Nanobody design against a GNAT acetyltransferase domain

The target was a GNAT acetyltransferase domain-containing protein from Desulfocapsaceae. Its site combined a helical stretch rich in polar residues, strands bearing aliphatic and aromatic side chains, and neighbouring loops. The binder was a 117-residue nanobody.

Target sequence: MESSVVIRRANPAEHELLTIISFRSKSYWSYPDNYFQVWQKELTITADYIEQNEVFVCEMKQTAIAYYSLVQLAQDLLYSGARLEAGLWLDHMFVLPEFIGQGVGRLLFRHCKNRLSERGVISLNILADPNALGFYQKMGCEKHGLFPSSIPGRTTPRLTYRPSCDSHY

Starting nanobody: QVQLAESGGGLVQPGGSLRLSCSASGGKLIFHRLGWYRQAPGKQRELVASILSFLNGGTNYADSVKGRFTISRDNVEKRVYLEMNNLKPEDTAVYYCNALNGSDEYWGQGTQVTVSS

The predicted pose of the binder on its target:
Amino acid sequence: MESSVVIRRANPAEHELLTIISFRSKSYWSYPDNYFQVWQKELTITADYIEQNEVFVCEMKQTAIAYYSLVQLAQDLLYSGARLEAGLWLDHMFVLPEFIGQGVGRLLFRHCKNRLSERGVISLNILADPNALGFYQKMGCEKHGLFPSSIPGRTTPRLTYRPSCDSHY
Amino acid sequence: QVQLAESGGGLVQPGGSLRLSCSASGGKLIFHRLGWYRQAPGKQRELVASILSFLNGGTNYADSVKGRFTISRDNVEKRVYLEMNNLKPEDTAVYYCNALNGSDEYWGQGTQVTVSS
């Protein structure tokens, strides 16, 4: 029963709300407090970020409960001995803790897949929170390696989603 | 019209600390990568540290500064910082702020860091 759930473009004025969702979602996992000192700036969403990227909010009963964002990288970046390929990147996907495990992430990813089709995108790139690796693999993403985190000594899984491959695997 | 301005350079004794700051102005600014480069006299400009503004803010450091320098950013104030600790004479250089917005690349004018007894 999804009649009360709406996914829409974020309004730039909602940047503080999306910041709250980001912090609360990340806090669901038992990370050390000092990680959040590092992440404070990283997880802060600005109006400019919403305006210049594709950001989608999931509402239930007119209340925002989750969001995701897509960022276009115009050229390859060399970073820490690795290459971040030009193309479309899933930057954030956050669900409020109260709604984790209730299929909201799947709804967001389905919306994202429809958006890829609308844009004619053949490959989506992701650097996933390690706690979310299993989720993305269930959604049809393929792991290609590891990438350095903003936390020293920690890495994040590098994933790709390819719509054409999803149809028969 | 985007302008980058560095501050925080100066003279410090070996083992000392400095904090560099870079501010951006002019227009709407989303940068995909921000960084610090340095150039010592007679040497090529080299990467010191960089940070992504997306993908959980991944950082990259030159081997010579790992464990001593920390890059960070403030999306609200549109600033990037370089905390430099345990400075050595070989860290003496002009430090440049660098920013990438899609295919556009921006450079500051540089700030001198001198590590000398």
């Amino acid at each position: 029963m999804e009649s009360s759930v709406v996914i829409r473009r974020a309004n730039p004025a909602e940047h503080e709300l999306l910041t709250i969702i980001s912090f609360r979602s990340k806090s669901y996992w038992s990370y050390p407090d000092n990680y959040f000192q590092v992440w404070q700036k990283e997880l802060t969403i600005t109006a400019d970020y919403i305006e210049q990227n594709e950001v989608f909010v999931c509402e239930m009963k007119q209340t925002a409960i989750a969001y995701y964002s897509l960022v276009q990288l115009a050229q390859d970046l060399l970073y820490s001995g690795a290459r971040l390929e030009a193309g479309l990147w899933l930057d954030h996907m956050f669900v409020l803790p109260e709604f984790i495990g209730q299929g909201v992430g799947r709804l967001l990813f389905r919306h994202c897949k429809n958006r890829l089709s609308e844009r004619g995108v053949i490959s989506l790139n992701i650097l996933a929170d390690p706690n979310a690796l299993g989720f993305y693999q269930k959604m049809g993403c393929e792991k290609h390696g590891l990438f350095p985190s903003s936390i020293p000594g920690r890495t994040t899984p590098r994933l790709t989603y390819r719509p054409s491959c999803d149809s028969h695997y | 019209q985007v302008q980058l301005a560095e501050s925080g350079g100066g003279l410090v004794q070996p083992g000392g600390s400095l904090r560099l700051s870079c501010s951006a102005s002019g227009g709407k600014l989303i940068f995909h990568r921000l960084g610090w480069y340095r150039q010592a006299p007679g040497k090529q400009r080299e990467l010191v540290a960089s940070i992504l503004s997306f993908l959980n803010g991944g950082t990259n450091y030159a081997d010579s500064v790992k464990g001593r320098f920390t890059i960070s950013r403030d999306n609200v104030e549109k600033r990037v910082y370089l905390e430099m600790n345990n400075l050595k004479p070989e860290d003496t250089a002009v430090y440049y702020c660098n920013a990438l917005n899609g295919s556009d690349e921006y450079w500051g004018q540089g700030t001198q860091v001198t590590v000398s007894s």

All structures and binding changes came from a computational model of the interface, and none was measured. Numbering runs sequentially along each chain, without an antibody scheme. Each trial was compared with the baseline, the best design up to that point. Swapped residues always belong to the binder, and the partners they touch belong to the target.

Trial 1. N56E/G57S changed two CDR2 residues whose backbones hydrogen-bonded to target Ser150 and Glu42, respectively. With these swaps, the predicted association seemed to deteriorate. The model found no reliable pose. Glycine allows backbone angles that other residues resist, so serine may have strained the loop, though the glutamate could also have contributed.

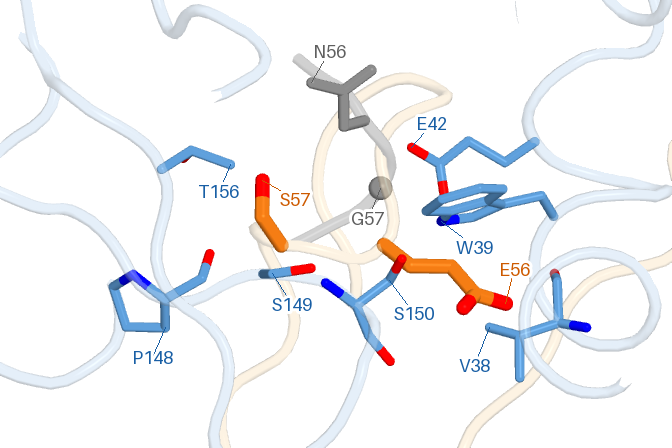
N56E/G57S overlaid on the baseline pose near target Trp39, Glu42 and Ser150, with old side chains gray, new ones orange and target residues blue. Dashes in these pictures mark polar contacts in a single prediction; the text goes by what most predictions agree on, which may be fewer bonds.

Trial 2. S50A/L55M altered CDR2 at Ser50, which had no steady partner, and Leu55, which lay against target Leu84, Trp89 and Leu127 and bonded through its backbone to Asp91. Scoring placed the variant below the baseline in predicted binding. Its placement was uncertain. Flexible methionine may have fitted this hydrophobic patch less well than branched leucine.

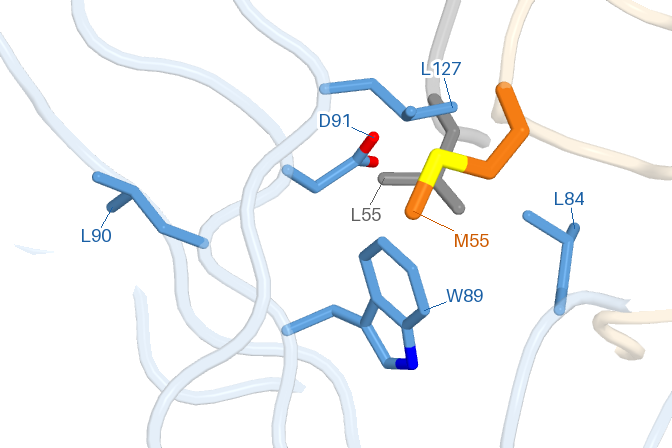
L55M with target Leu84, Trp89, Asp91 and Leu127.

Trial 3. L29K/G57K replaced CDR1 Leu29, which grazed target Gln52, and Gly57, the backbone partner of Glu42. Relative to the baseline, predicted affinity was lowered. No dependable pose emerged. This loss, like the one with serine, was consistent with the loop needing glycine at 57.

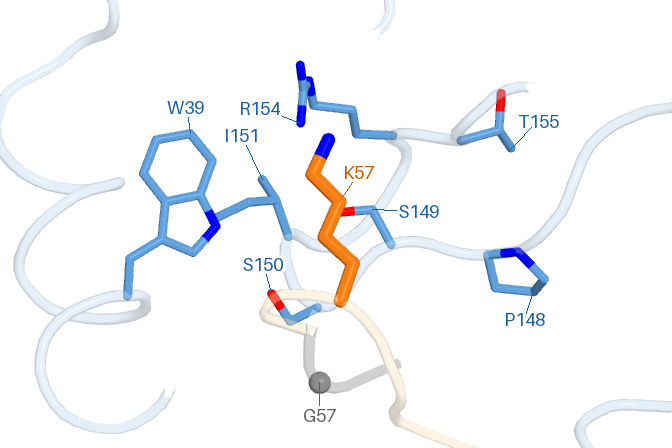
G57K overlaid on the baseline pose near target Trp39, Ser149 and Ser150.

Trial 4. H32I/F54Y changed CDR1 His32, which rested on target Leu73, and CDR2 Phe54, which sat against Val71, Leu73, Trp89 and Asp91. The modelled association seemed to weaken. The binder could not be placed with confidence. A tyrosine hydroxyl may have been costly to bury among these mostly nonpolar neighbours.

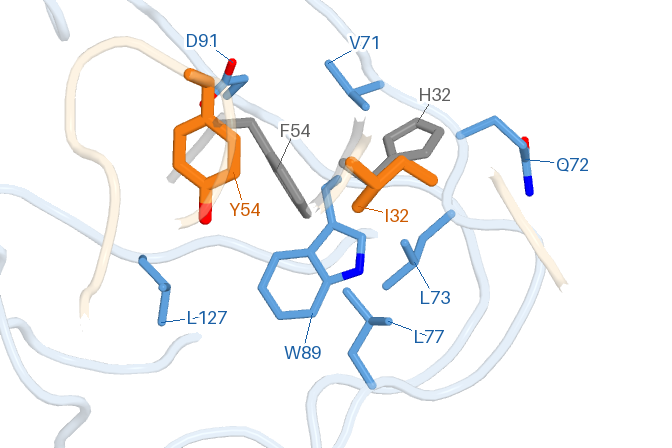
H32I/F54Y overlaid on the baseline pose near target Val71, Leu73 and Trp89.

Trial 5. S50W/L55R put large side chains at Ser50, which lacked a steady contact, and Leu55, on the target's Leu84, Trp89 and Leu127 patch. The pair scored below the baseline for predicted binding. The pose was unresolved. Arginine would have brought charge to a hydrophobic patch, and tryptophan may have crowded the binder's own loop.

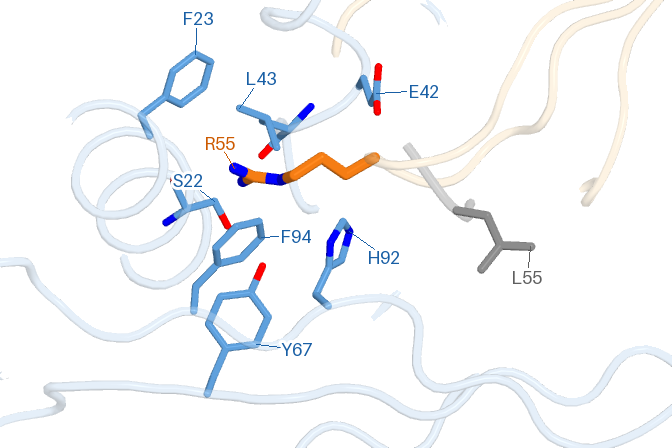
L55R overlaid on the baseline pose near target Glu42, Leu43, His92 and Phe94.

Trial 6. L52Y/F54W enlarged CDR2 Leu52, which touched target Tyr79 and Leu84, and Phe54, which lay by Val71 and Trp89. Computed affinity fell relative to the baseline. There was no trustworthy pose to inspect, but the larger rings may have exceeded the available room.

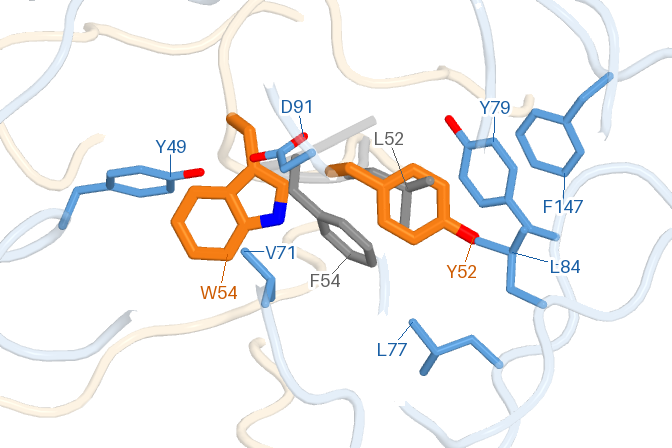
L52Y/F54W overlaid on the baseline pose near target Val71, Tyr79 and Leu84.

Trial 7. I30F/G58L replaced CDR1 Ile30, which lay against Asp48, Tyr49 and Gln52 of the target helix, and CDR2 Gly58, which only brushed Tyr79 and Ser150. The predicted association seemed to improve greatly, and this became the baseline. Phe30 kept the helix contacts and added a backbone hydrogen bond to Gln52, as did binder Leu29. Leu58 nestled against target Tyr79, Phe147 and Ser149. Binder His32 and Leu100 lost their packing on target Leu73 and Leu77, respectively, while binder Asn60 traded packing on Ser80 for a bond to the Leu78 backbone. Both swaps plausibly buried more nonpolar surface, but their shares could not be separated.

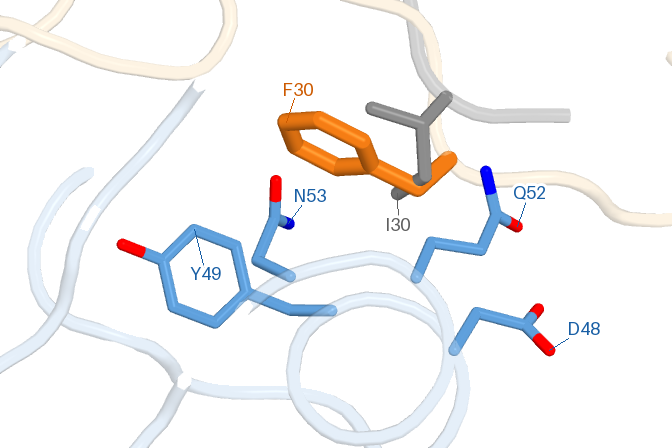
I30F with target Asp48, Tyr49, Gln52 and Asn53.

Trial 8. F30I/G102R restored isoleucine against the target helix and replaced CDR3 Gly102, which skimmed Ala74 and Gln75. Scoring put predicted binding far below the baseline. Ile30 touched Tyr49 and Gln52 but missed Asp48, and binder residues 29 and 30 both lost their backbone bonds to Gln52. Binder Leu52 also left target Leu84. Arg102 made only glancing contacts, so the looser hold on the helix was a likely cause.

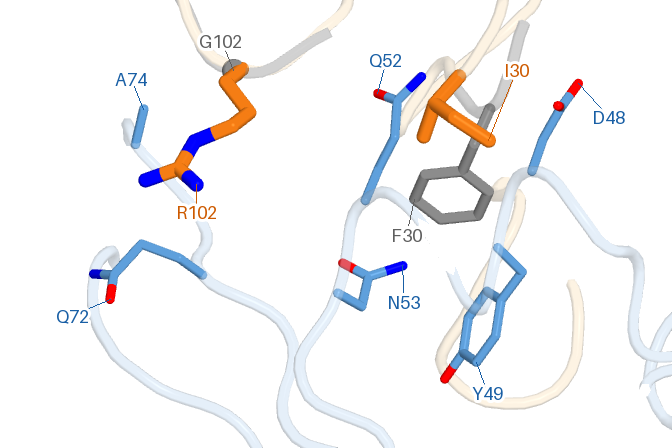
F30I/G102R with target Asp48, Tyr49, Gln52, Gln72 and Ala74.

Trial 9. L52D/F54G changed Leu52, on target Tyr79 and Leu84, and Phe54, on Val71, Leu73, Trp89 and Asp91. Predicted affinity was sharply lowered. The model settled on no pose. Removing the ring and putting a carboxylate beside nonpolar residues probably stripped away much of CDR2's hydrophobic contact.

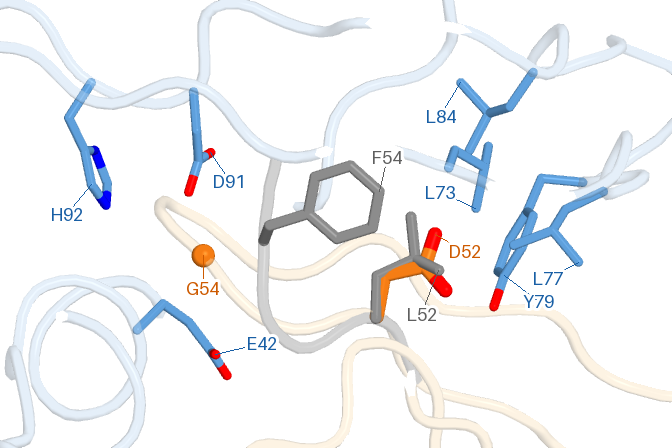
L52D/F54G overlaid on the baseline pose near target Leu73, Tyr79 and Leu84.

Trial 10. F30L/L52R replaced the ring on target Asp48, Tyr49 and Gln52 and the leucine beside Tyr79 and Leu84. The modelled association seemed to deteriorate badly. No convincing pose remained. Leucine may have covered too little of the helix, and arginine, like aspartate, may have been too polar for position 52.

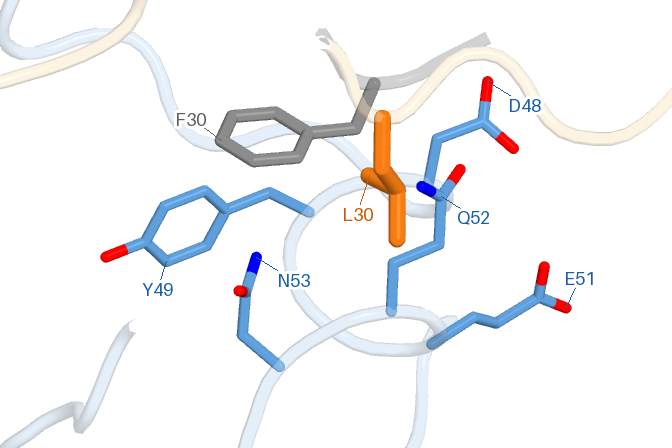
F30L overlaid on the baseline pose near target Asp48, Tyr49 and Gln52.

Trial 11. F30T/R33I altered CDR1 at Phe30, on the target helix, and Arg33, beside target Leu77. Predicted binding ranked far below the baseline. The binder's position was uncertain. Small, polar threonine presumably could not replace the ring's broad contact, although the second swap may also have mattered.

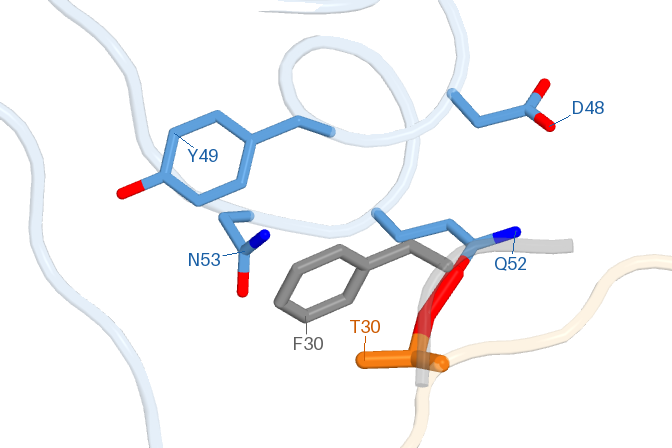
F30T with target Asp48, Tyr49 and Gln52.

Trial 12. L29I/F30I changed both CDR1 residues whose backbones bonded to target Gln52. Relative to the baseline, computed affinity was much lower. Ile29 lost its bond, and Ile30 kept its own but no longer reached Asp48. Binder Lys28 gained a backbone bond to Gln52. These modest shifts hardly explained so large a drop, though they again suggested that the helix suited a ring.

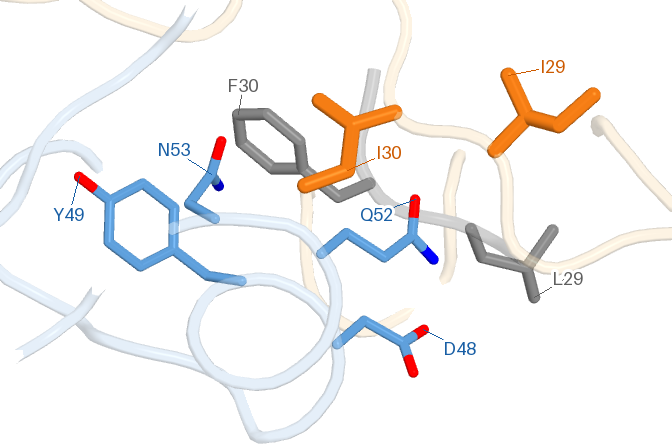
L29I/F30I with target Asp48, Tyr49 and Gln52.

Trial 13. H32E/F54Y replaced His32, now hydrogen-bonded to the backbone of target Gln72, and Phe54, on Val71, Leu73, Trp89 and Asp91. The predicted association seemed to weaken. Glu32 made only light contacts. Tyr54 kept Val71 but otherwise turned to target Tyr49 and Asn53, hydrogen-bonding to the latter. Binder Leu55 lost target Leu127, and binder Asn60 and Leu100 each lost a contact. The hydroxyl may have drawn the ring from its nonpolar seat toward a polar partner.

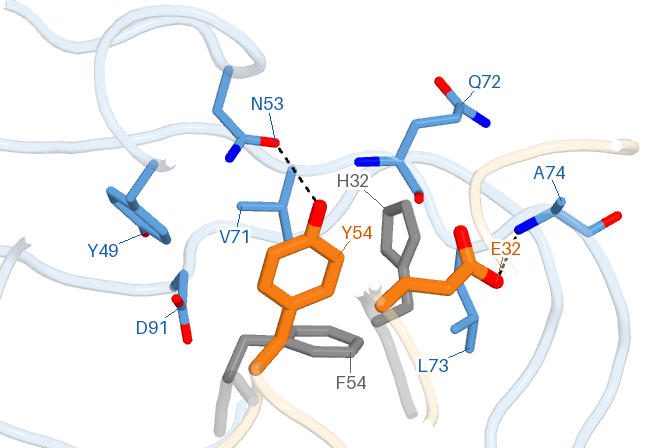
H32E/F54Y with target Tyr49, Asn53, Val71 and Gln72.

Trial 14. F30I/G102D changed Phe30, on the target helix, and Gly102, at the fringe of target Ala74 and Gln75. Scoring placed predicted binding far beneath the baseline. No reliable pose was found. Every replacement of Phe30 had fared very poorly across varied companion swaps, which implicated the ring without isolating it.

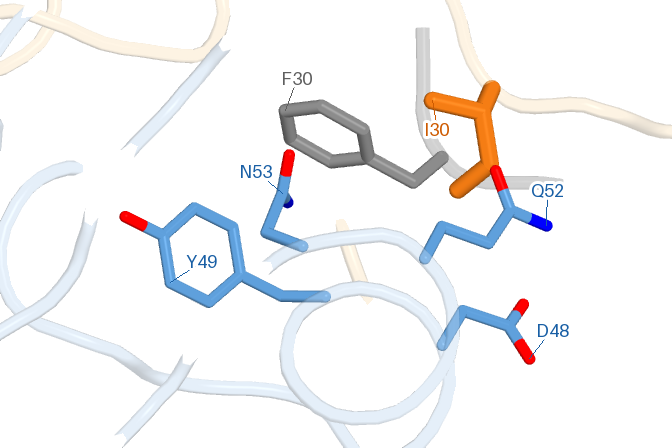
F30I with target Asp48, Tyr49, Gln52 and Asn53.

Trial 15. N56E/N101K replaced Asn56, backbone-bonded to target Ser150, and CDR3 Asn101, which grazed Gln52. Predicted affinity was raised, and the variant became the baseline. Glu56 kept the backbone bond, lay against target Glu42 and formed a salt bridge with Lys26. Lys101 remained peripheral, and binder Leu52 lost its packing on Leu84. The salt bridge was a plausible source of the gain. N56E had been part of the loss in trial 1, so the serine at 57 or the earlier background may have been responsible there.

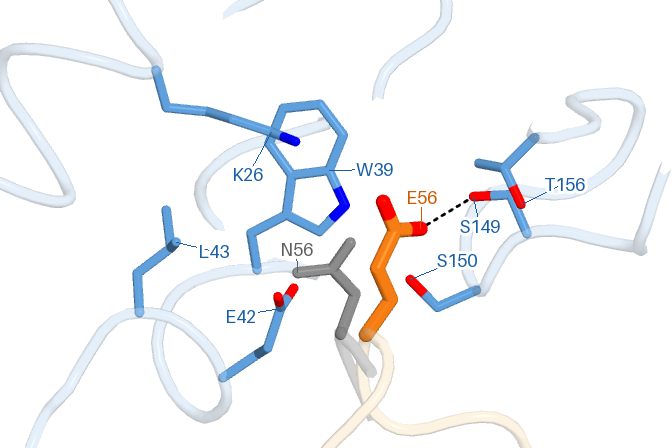
N56E with target Lys26, Glu42 and Ser150.

Trial 16. R33S/L55D changed Arg33, now only brushing target Leu77, and Leu55, still on Leu84, Trp89 and Leu127. The modelled association seemed to deteriorate severely. The pose could not be established. Aspartate would have removed hydrophobic contact and put a negative charge near target Asp91.

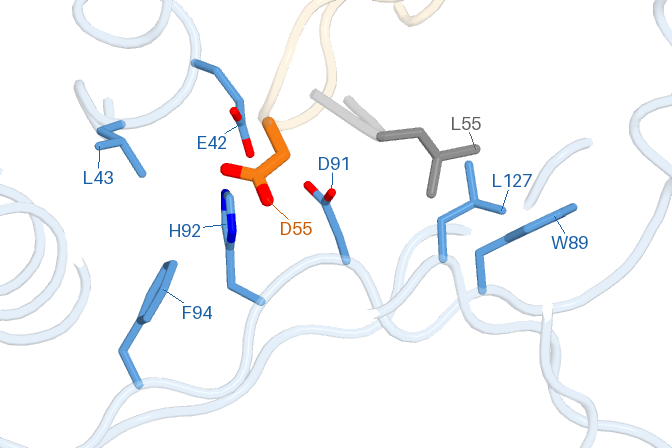
L55D overlaid on the baseline pose near target Trp89, Asp91 and Leu127.

Trial 17. K28Q/L52I replaced CDR1 Lys28, which touched target Gln52 and formed a salt bridge with Glu51, and Leu52, by then only lightly touching Leu77 and Leu84. Predicted binding was about level with the baseline, which was retained. Gln28 hydrogen-bonded to Glu51, and Ile52 settled against Leu77 and Leu84. Binder Glu56 lost its bridge to Lys26 but gained a bond to the Ser150 backbone. The new contacts may have offset the two lost salt bridges.

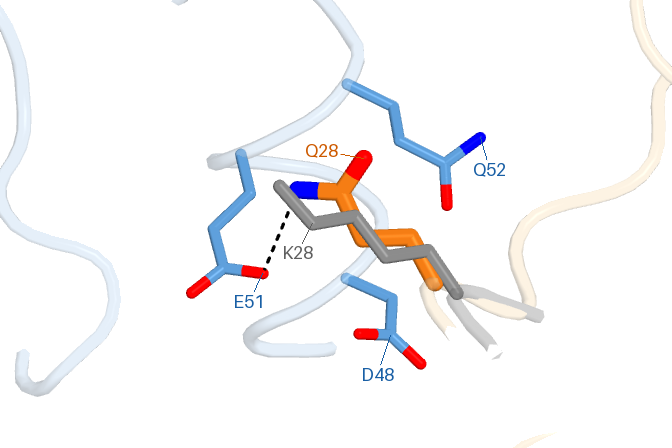
K28Q with target Asp48, Glu51 and Gln52.

The best design was that of trial 15, carrying I30F/N56E/G58L/N101K. Its modelled interface was confident, and its predicted binding was far better than the starting nanobody's.

Final nanobody: QVQLAESGGGLVQPGGSLRLSCSASGGKLFFHRLGWYRQAPGKQRELVASILSFLEGLTNYADSVKGRFTISRDNVEKRVYLEMNNLKPEDTAVYYCNALKGSDEYWGQGTQVTVSS

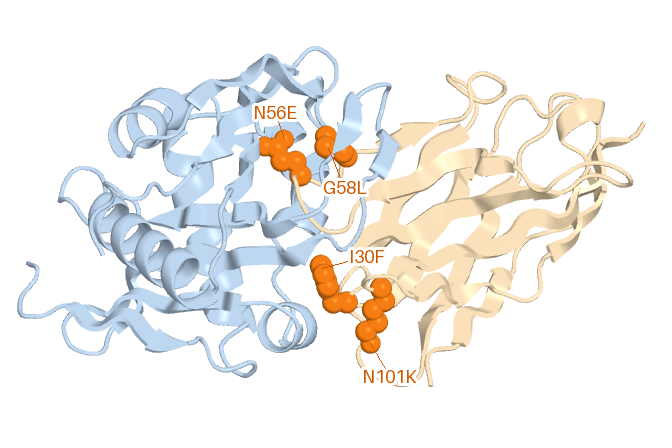
The final complex, with the target pale blue, the binder pale orange and side chains differing from the start as orange spheres.

The predictions favored a binder that held both the target helix and the hydrophobic strands, though paired swaps left each position's role an inference. On the helix, they favored phenylalanine at binder position 30 against target Asp48, Tyr49 and Gln52, supported by backbone bonds from residues 29 and 30. On the strands, they favored binder Phe54 against Val71, Leu73 and Trp89, Leu55 against Leu84, Trp89 and Leu127, and Leu58 against Tyr79 and Phe147. Between those CDR2 side chains, the preferred design had an acidic residue at 56, within reach of target Lys26, and glycine at 57. Lysine or glutamine at 28 and leucine or isoleucine at 52 appeared acceptable. The predictions argued against smaller side chains at 30, charge at 52 or 55, a hydroxyl or larger ring at 54, and replacing Gly57.